Editing an antibody Fv against a MarR family regulator

The target was a DNA-binding MarR family transcriptional regulator from Micrococcaceae.

Target sequence: MSDLKLSVDSWESFFRAQVRVLQRLQRDPVFKKISIREYDVLYTLSNCPSGWVRLNELNRNVLLTQPSMSRLVERLEARGLIQRRAAEEDRRGVEIGLTQAGRELQKTIGREHAQDIHCLFSSSLSEQEMRELIRLSNKLEATANGTD

Starting Fv, with VH and VL each numbered sequentially: VH: DVQLQESGPSLVKPSQTLSLTCSVTGDSDDINIWSWIRKFPGNRLEYMGYVALYGRAHYNPSLKSRISITRDTSKNQYYLDLNSVTTEDTATYYCANGPAEYWGQGTLVTVSA VL: DIVLTQSPATLSVTPGNSVSLSCRASQSVSTDLHWYQQKSHESPRLLIKYASELASGIPSRFSGSGSGTDFTLSINSVETEDFGMYFCQQIRTRNITFGGGTKLEIK

Modelled complex:
Amino acid sequence: MSDLKLSVDSWESFFRAQVRVLQRLQRDPVFKKISIREYDVLYTLSNCPSGWVRLNELNRNVLLTQPSMSRLVERLEARGLIQRRAAEEDRRGVEIGLTQAGRELQKTIGREHAQDIHCLFSSSLSEQEMRELIRLSNKLEATANGTD
Amino acid sequence: DVQLQESGPSLVKPSQTLSLTCSVTGDSDDINIWSWIRKFPGNRLEYMGYVALYGRAHYNPSLKSRISITRDTSKNQYYLDLNSVTTEDTATYYCANGPAEYWGQGTLVTVSA
Amino acid sequence: DIVLTQSPATLSVTPGNSVSLSCRASQSVSTDLHWYQQKSHESPRLLIKYASELASGIPSRFSGSGSGTDFTLSINSVETEDFGMYFCQQIRTRNITFGGGTKLEIK
């Protein structure tokens, strides 16, 4: 049955795996100081070439959907992990970047988090299977975005 | 301060894989992006791609699926693999830290039969 | 891709005179533009960050200006060690690009 049933089964298997893996990872002790959703913000900022992201674009660049990006950013700023700068084009254009403390925390959490991911994935999947997972996931993501 | 040193072969045959290593020494608290950049004969610079610390690599689309940038944080090294090289890949290859705040000294790689 | 067009391609100057080098982006890069110097047989050296911020250890005769699409690198009273290639680079997008370069040479 390469038709409707296979498509629905494929979706459900993919979604269940993502949900369960995320639930497992977010309970890791490394996320006691900041949540995995807060870490995703630090991680996203660390991946930007300029080091700065428009506040209104930050939610599009994170992996985990946020109910209130502004409130989360305020909390991270209050903890000294991120900082703001004025965007040059208008007064509502605020850009967000990591502080030195934020970069250090991202590195510290990132090291342990990456090891936890490696342990989980390598215990379940071969190298070939992980490469195929990346290929298939990229293919689905491209289709969902409409085109490249 | 941060020092970067490229290492690898200076001569590669067409159709082979070019593999380079960047060794990083020194302390840099502000570096989350590790890059490969090359300079062709004729002084044209090309940003090949980068990898973020504990993140995925991002590649120049012109290199398509020929390029792989990876790292080993335990050795403080990161790597470039460029598959299926041609003579047009002859260039000086630089590793760099950040979008390019610190540059290695560069290594000339010639692709020749 | 964001194309950076540098002009002139070659600029001849007598030491002691001042010069300006141009970089134009095909679309706005805000202030996410860097300038590099590369002398013969050396690695590129960062001169200017974010359009106008002087990099550490760079002499004050260098300055940068501009935002959006038009950017300028200025050198007051060019010295003999300033001759070489100059590149602009945009870091606004993940597809980072360089300009084609301006060669600064002795007149």

Every structure and outcome here came from computational prediction, and none was confirmed by experiment.

The first mutant combined L to F at VH position 53, G to S at VH position 55 and I to Y at VL position 91, and it was predicted to be neutral. Both aromatic rings kept their predecessors' target partners: K107 for VH F53, and P49 and S50 for VL Y91. VH S55 added a hydrogen bond to target N47, but VL Y50 lost one to the target backbone, so gains and losses may have cancelled. The starting design remained the incumbent.

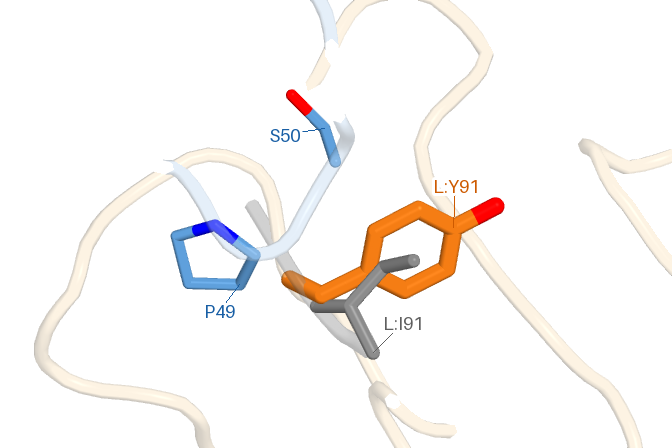
I to Y at VL position 91, with the old side chain gray, the new one orange, and target P49 and S50 blue. These views use one predicted model apiece and draw its polar contacts as dashes; the text counts only contacts that most of the models share.

Next came I to S at VH position 31, which ranked higher. The isoleucine had no steady partner, and the serine only grazed target R103, so local contacts explained little. Farther away, VL I91 and VL R94 gained hydrogen bonds to the backbone of target S50 and N47, respectively, suggesting that the Fv had settled differently. This mutant became the incumbent.

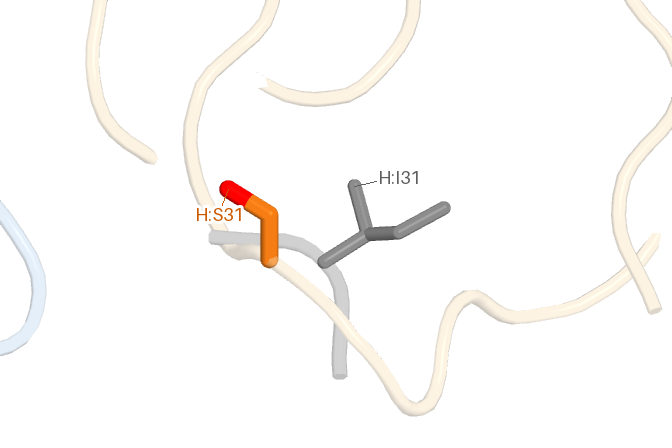
I to S at VH position 31, with no target residue near enough to draw.

Changing R to L at VL position 92 was predicted to be deleterious. The arginine, although near the positive target R85, had formed salt bridges with target E89 and E95. Leucine cannot pair with a carboxylate and found no lasting contact, which probably explained the drop.

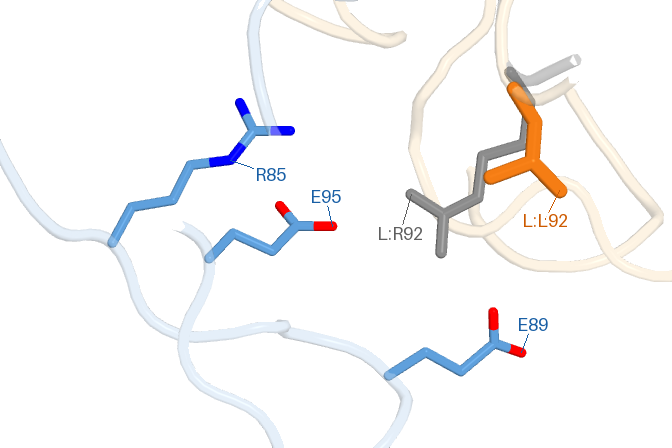
R to L at VL position 92, beside target R85, E89 and E95.

A mutant with R to N at VH position 56, S to D at VL position 30 and R to G at VL position 94 ranked far lower. The old residues had hydrogen-bonded to target N138, E89 and N47, respectively. An aspartate near target E89 might have been repelled, but the Fv could not be placed reliably, leaving the cause open.

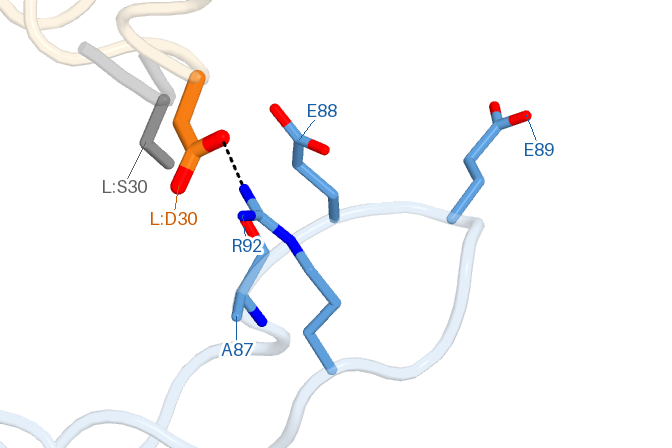
S to D at VL position 30, with target A87, E88, E89 and R92.

Together, D to G at VH position 29, S to M at VH position 31 and S to R at VL position 30 were predicted to be strongly deleterious. At VL position 30, a backbone hydrogen bond to target E89 gave way to a salt bridge with target E95, close to the like-charged target R85. The Fv shifted, and the first VH loop lost its hydrogen bonds to target R103, Q106 and K107. The new charge pair apparently could not compensate.

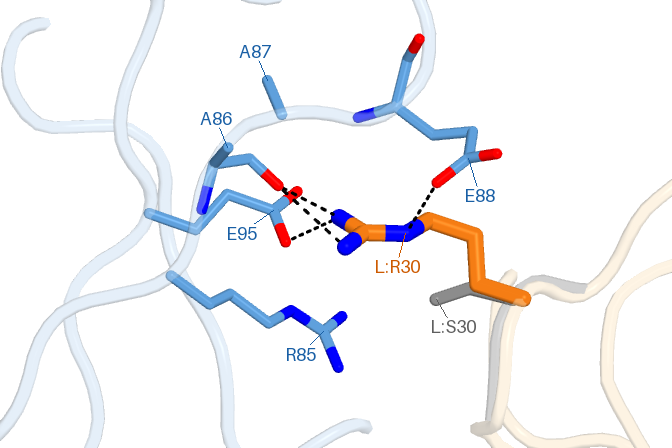
S to R at VL position 30 near target R85, E88 and E95, with the old binder laid onto the new pose.

The next mutant carried S to V at VH position 28, R to S at VL position 92 and T to I at VL position 93, and ranked far below the incumbent. VH V28 lost the backbone hydrogen bond to target K107, while VL position 93 merely brushed target P49 before and after. VL S92 gave up the salt bridges to target E89 and E95, a likely contributor given the earlier leucine result.

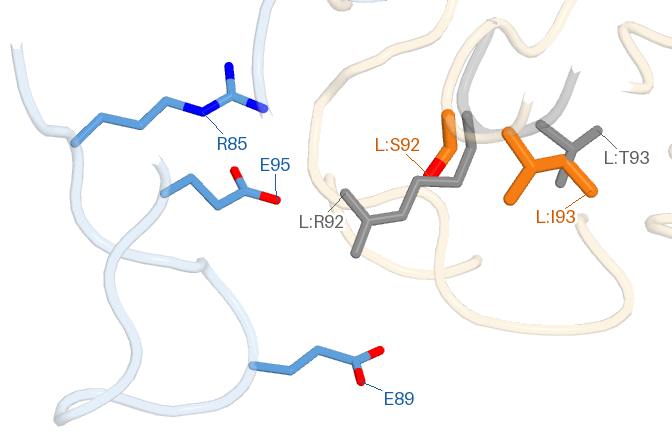
R to S at VL position 92 and T to I at VL position 93, with target R85, E89 and E95.

R to N at VH position 56 returned alongside T to D at VL position 31 and R to N at VL position 94, and the set was predicted to be highly deleterious. The arginines had hydrogen-bonded to target N138 and N47, and the threonine had rested against target E88, a potentially awkward neighbor for aspartate. With no trustworthy placement of the mutant, that remained a guess.

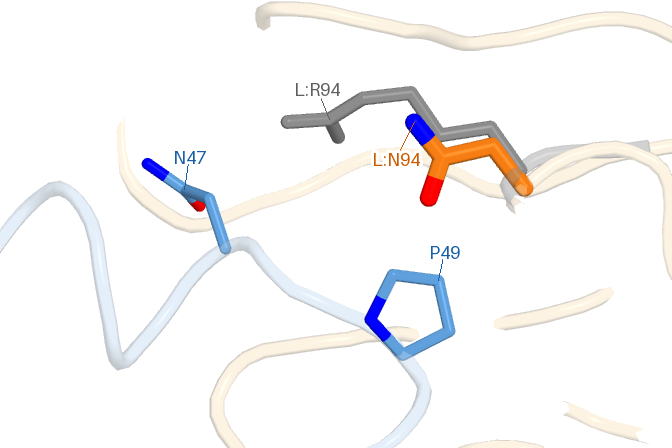
R to N at VL position 94, beside target N47 and P49.

N to T at VH position 32 left the ranking essentially unchanged. The asparagine had hydrogen-bonded to target Q106 and leaned on K107, whereas the threonine bonded to the backbone of target S46. One small polar contact seemed to substitute for another, and the incumbent stayed.

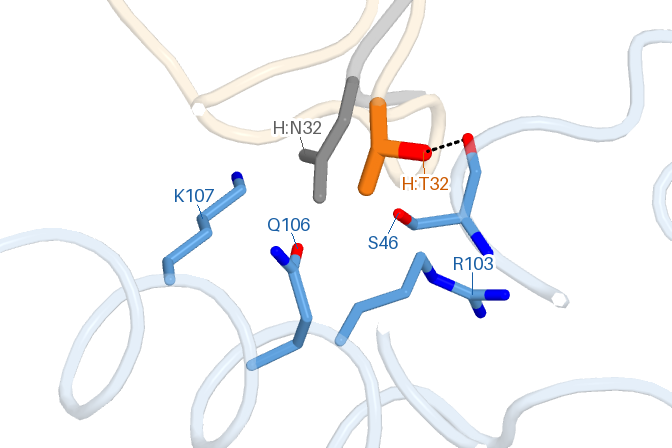
N to T at VH position 32, among target S46, R103, Q106 and K107.

With P to Y at VH position 99, S to Y at VL position 30 and I to L at VL position 91, the design ranked lower. VH Y99 kept the contact with target P49 and added a hydrogen bond to the target N47 backbone, while VL L91 preserved the backbone bond to target S50. VL Y30 lay against target E89 without the former hydrogen bond. The first VH loop also lost bonds to target R103 and K107, so added bulk may have disturbed the fit elsewhere.

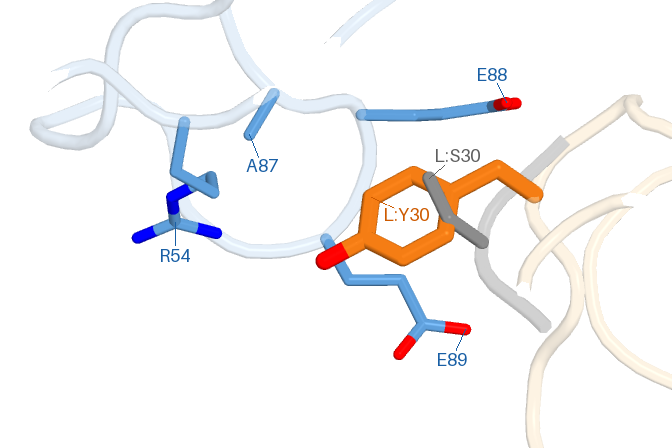
S to Y at VL position 30, with target R54, A87, E88 and E89.

On its own, D to T at VL position 32 was predicted to be deleterious. Threonine still sat against target S50 but, being uncharged, could not keep the aspartate's salt bridge to target R85. That loss was a plausible cause, although the backbone bond between VL I91 and target S50 disappeared too.

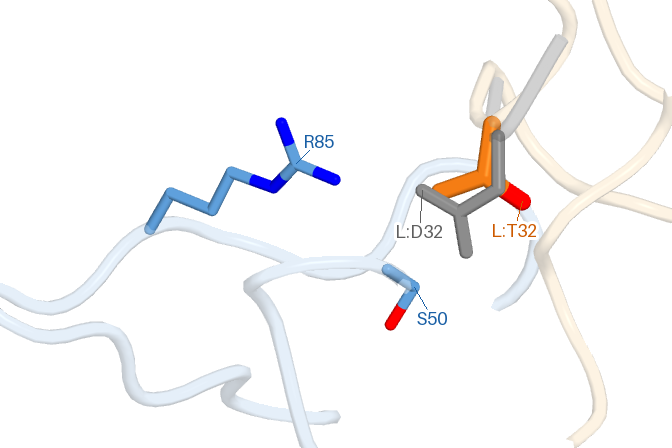
D to T at VL position 32, beside target S50 and R85.

Combining D to S at VH position 29, R to K at VL position 94 and I to V at VL position 96 was predicted to be beneficial. VH S29 kept the backbone hydrogen bond to target R103 while removing a negative charge near target E104. VL V96 stayed against target P49, and VL K94 gave up the arginine's bond to the target N47 backbone. Relief of repulsion was a reasonable explanation, though no mutant isolated it. All three edits passed into the new incumbent.

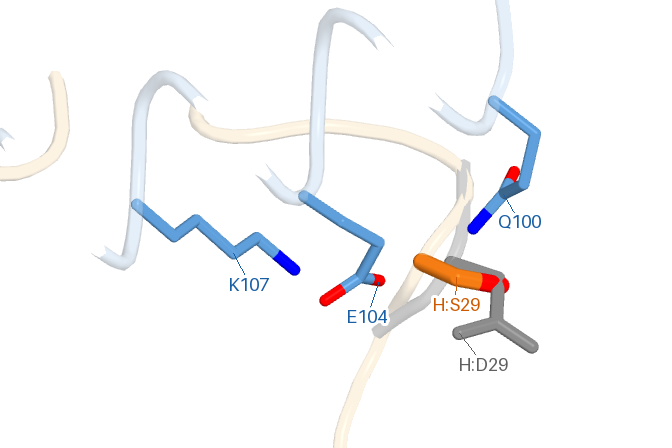
D to S at VH position 29, with target Q100, E104 and K107.

Three VH edits, S to N at position 28, I to R at position 33 and Y to H at position 50, gave a mutant that ranked far lower. VH N28 retained the backbone bond to target K107, and VH R33 reached the backbone of target P49. The shorter VH H50, however, lost the tyrosine's hydrogen bond to target N47 and its contact with P49. VH A52 and VL V96 also lost their hold on this stretch, suggesting a poorer fit around it.

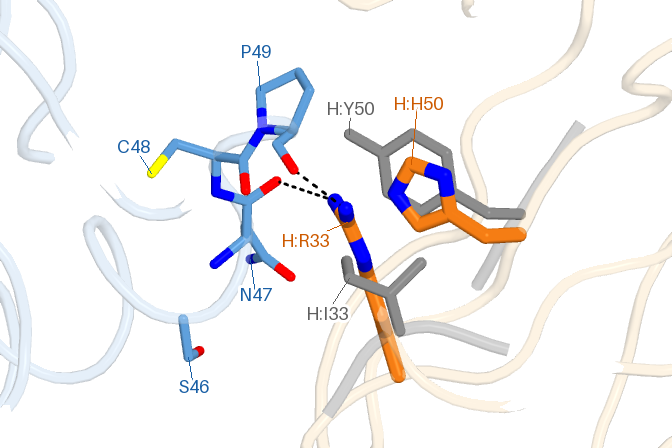
I to R at VH position 33 and Y to H at VH position 50, with target S46, N47, C48 and P49.

The combination of R to G at VH position 56, T to I at VL position 31 and R to K at VL position 92 ranked lower. In this incumbent VH R56 had paired with target E141, a salt bridge that glycine could not make. VL K92 held target E95 but no longer E89. These lost charge pairs may have outweighed the new contact between VL I31 and target E88.

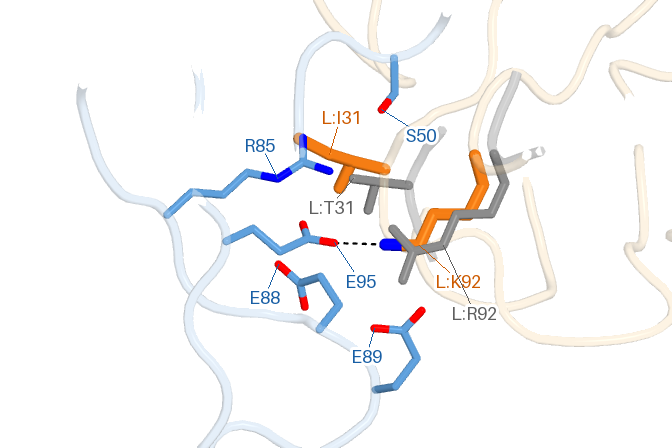
R to K at VL position 92 and T to I at VL position 31, near target R85, E88, E89 and E95.

For A to V at VH position 52, the prediction was neutral. Valine kept the contact with target N47 and extended to Y43 and S46, but VH N32 lost touch with target S46, and VH Y54 with target A114. The larger side chain seemed only to redistribute contact, and it was not kept.

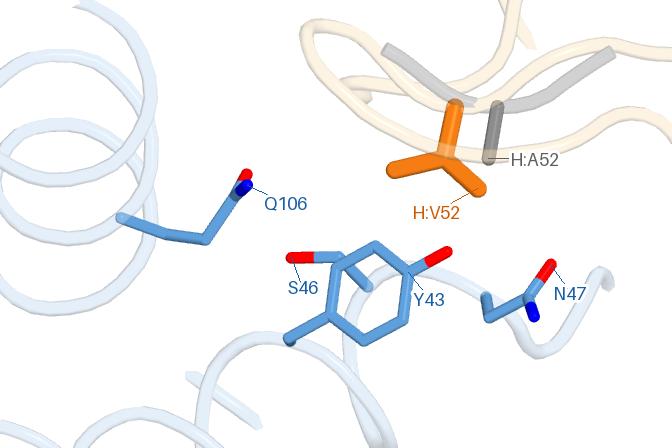
A to V at VH position 52, among target Y43, S46, N47 and Q106.

A mutant bearing D to R at VH position 30, G to Q at VH position 55 and D to G at VL position 32 ranked far lower. VH position 30 stayed peripheral, and VH Q55 made hydrogen bonds to target Y43 and S46 that glycine had lacked. But VL G32 lost target S50 and R85, and VL R92 exchanged target E89 and E95 for E57. Disruption of that charged network was the likeliest explanation, consistent with the earlier threonine at VL position 32.

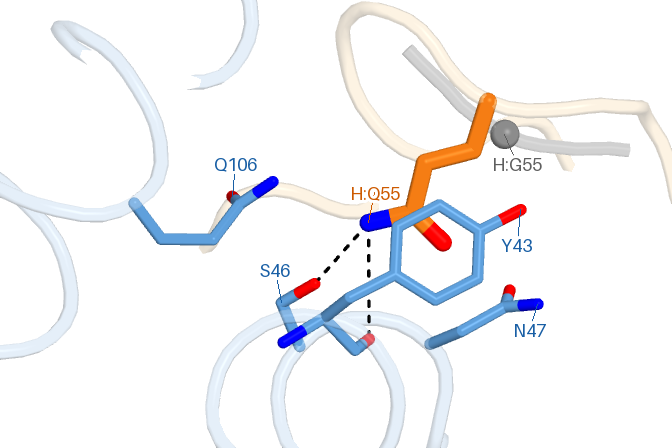
G to Q at VH position 55, with target Y43, S46, N47 and Q106.

The best design overall thus carried D to S at VH position 29, I to S at VH position 31, R to K at VL position 94 and I to V at VL position 96. It ranked far higher than the start, and its interface was predicted with moderate confidence.

Final Fv: VH: DVQLQESGPSLVKPSQTLSLTCSVTGDSSDSNIWSWIRKFPGNRLEYMGYVALYGRAHYNPSLKSRISITRDTSKNQYYLDLNSVTTEDTATYYCANGPAEYWGQGTLVTVSA VL: DIVLTQSPATLSVTPGNSVSLSCRASQSVSTDLHWYQQKSHESPRLLIKYASELASGIPSRFSGSGSGTDFTLSINSVETEDFGMYFCQQIRTKNVTFGGGTKLEIK

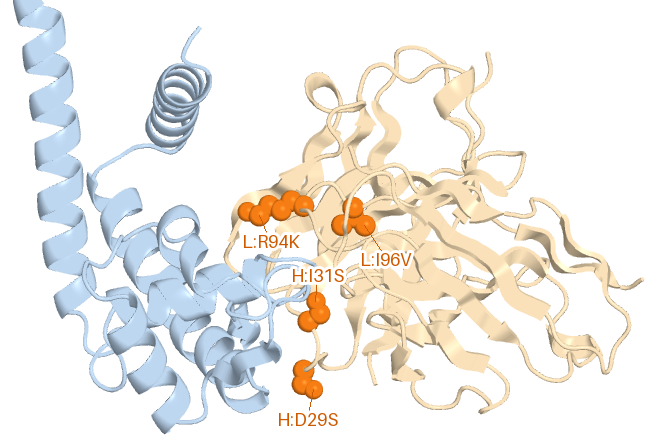
The final complex, with the target pale blue, the binder pale orange and side chains that differ from the start as orange spheres.

So what did this target want from a binder? Most clearly, the predictions favored complementary charges: aspartate at VL position 32 for target R85, and arginine at VL position 92 for target E89 and E95. Single edits supported both. Arginine at VH position 56, facing target E141, also looked useful, though it was only ever changed alongside other residues.

Around target P49, the favored design gathered aromatic and aliphatic side chains, namely VH Y50, VH P99, VL I91 and VL V96, with hydrogen bonds to the neighboring target backbone. Along the target helix from R103 to A114, the predictions favored small, uncharged polar residues at VH positions 29 and 31, while that VH loop's backbone bonded to target R103 and K107, and VH L53 and VH Y54 lay against the helix.

The predictions argued against breaking the salt bridges and, less certainly, against putting acids near target E88, E89 or E104, or large side chains at VL position 30. Extra contacts around target Y43, S46 and N47 brought no net gain in mutants that gave up contacts elsewhere.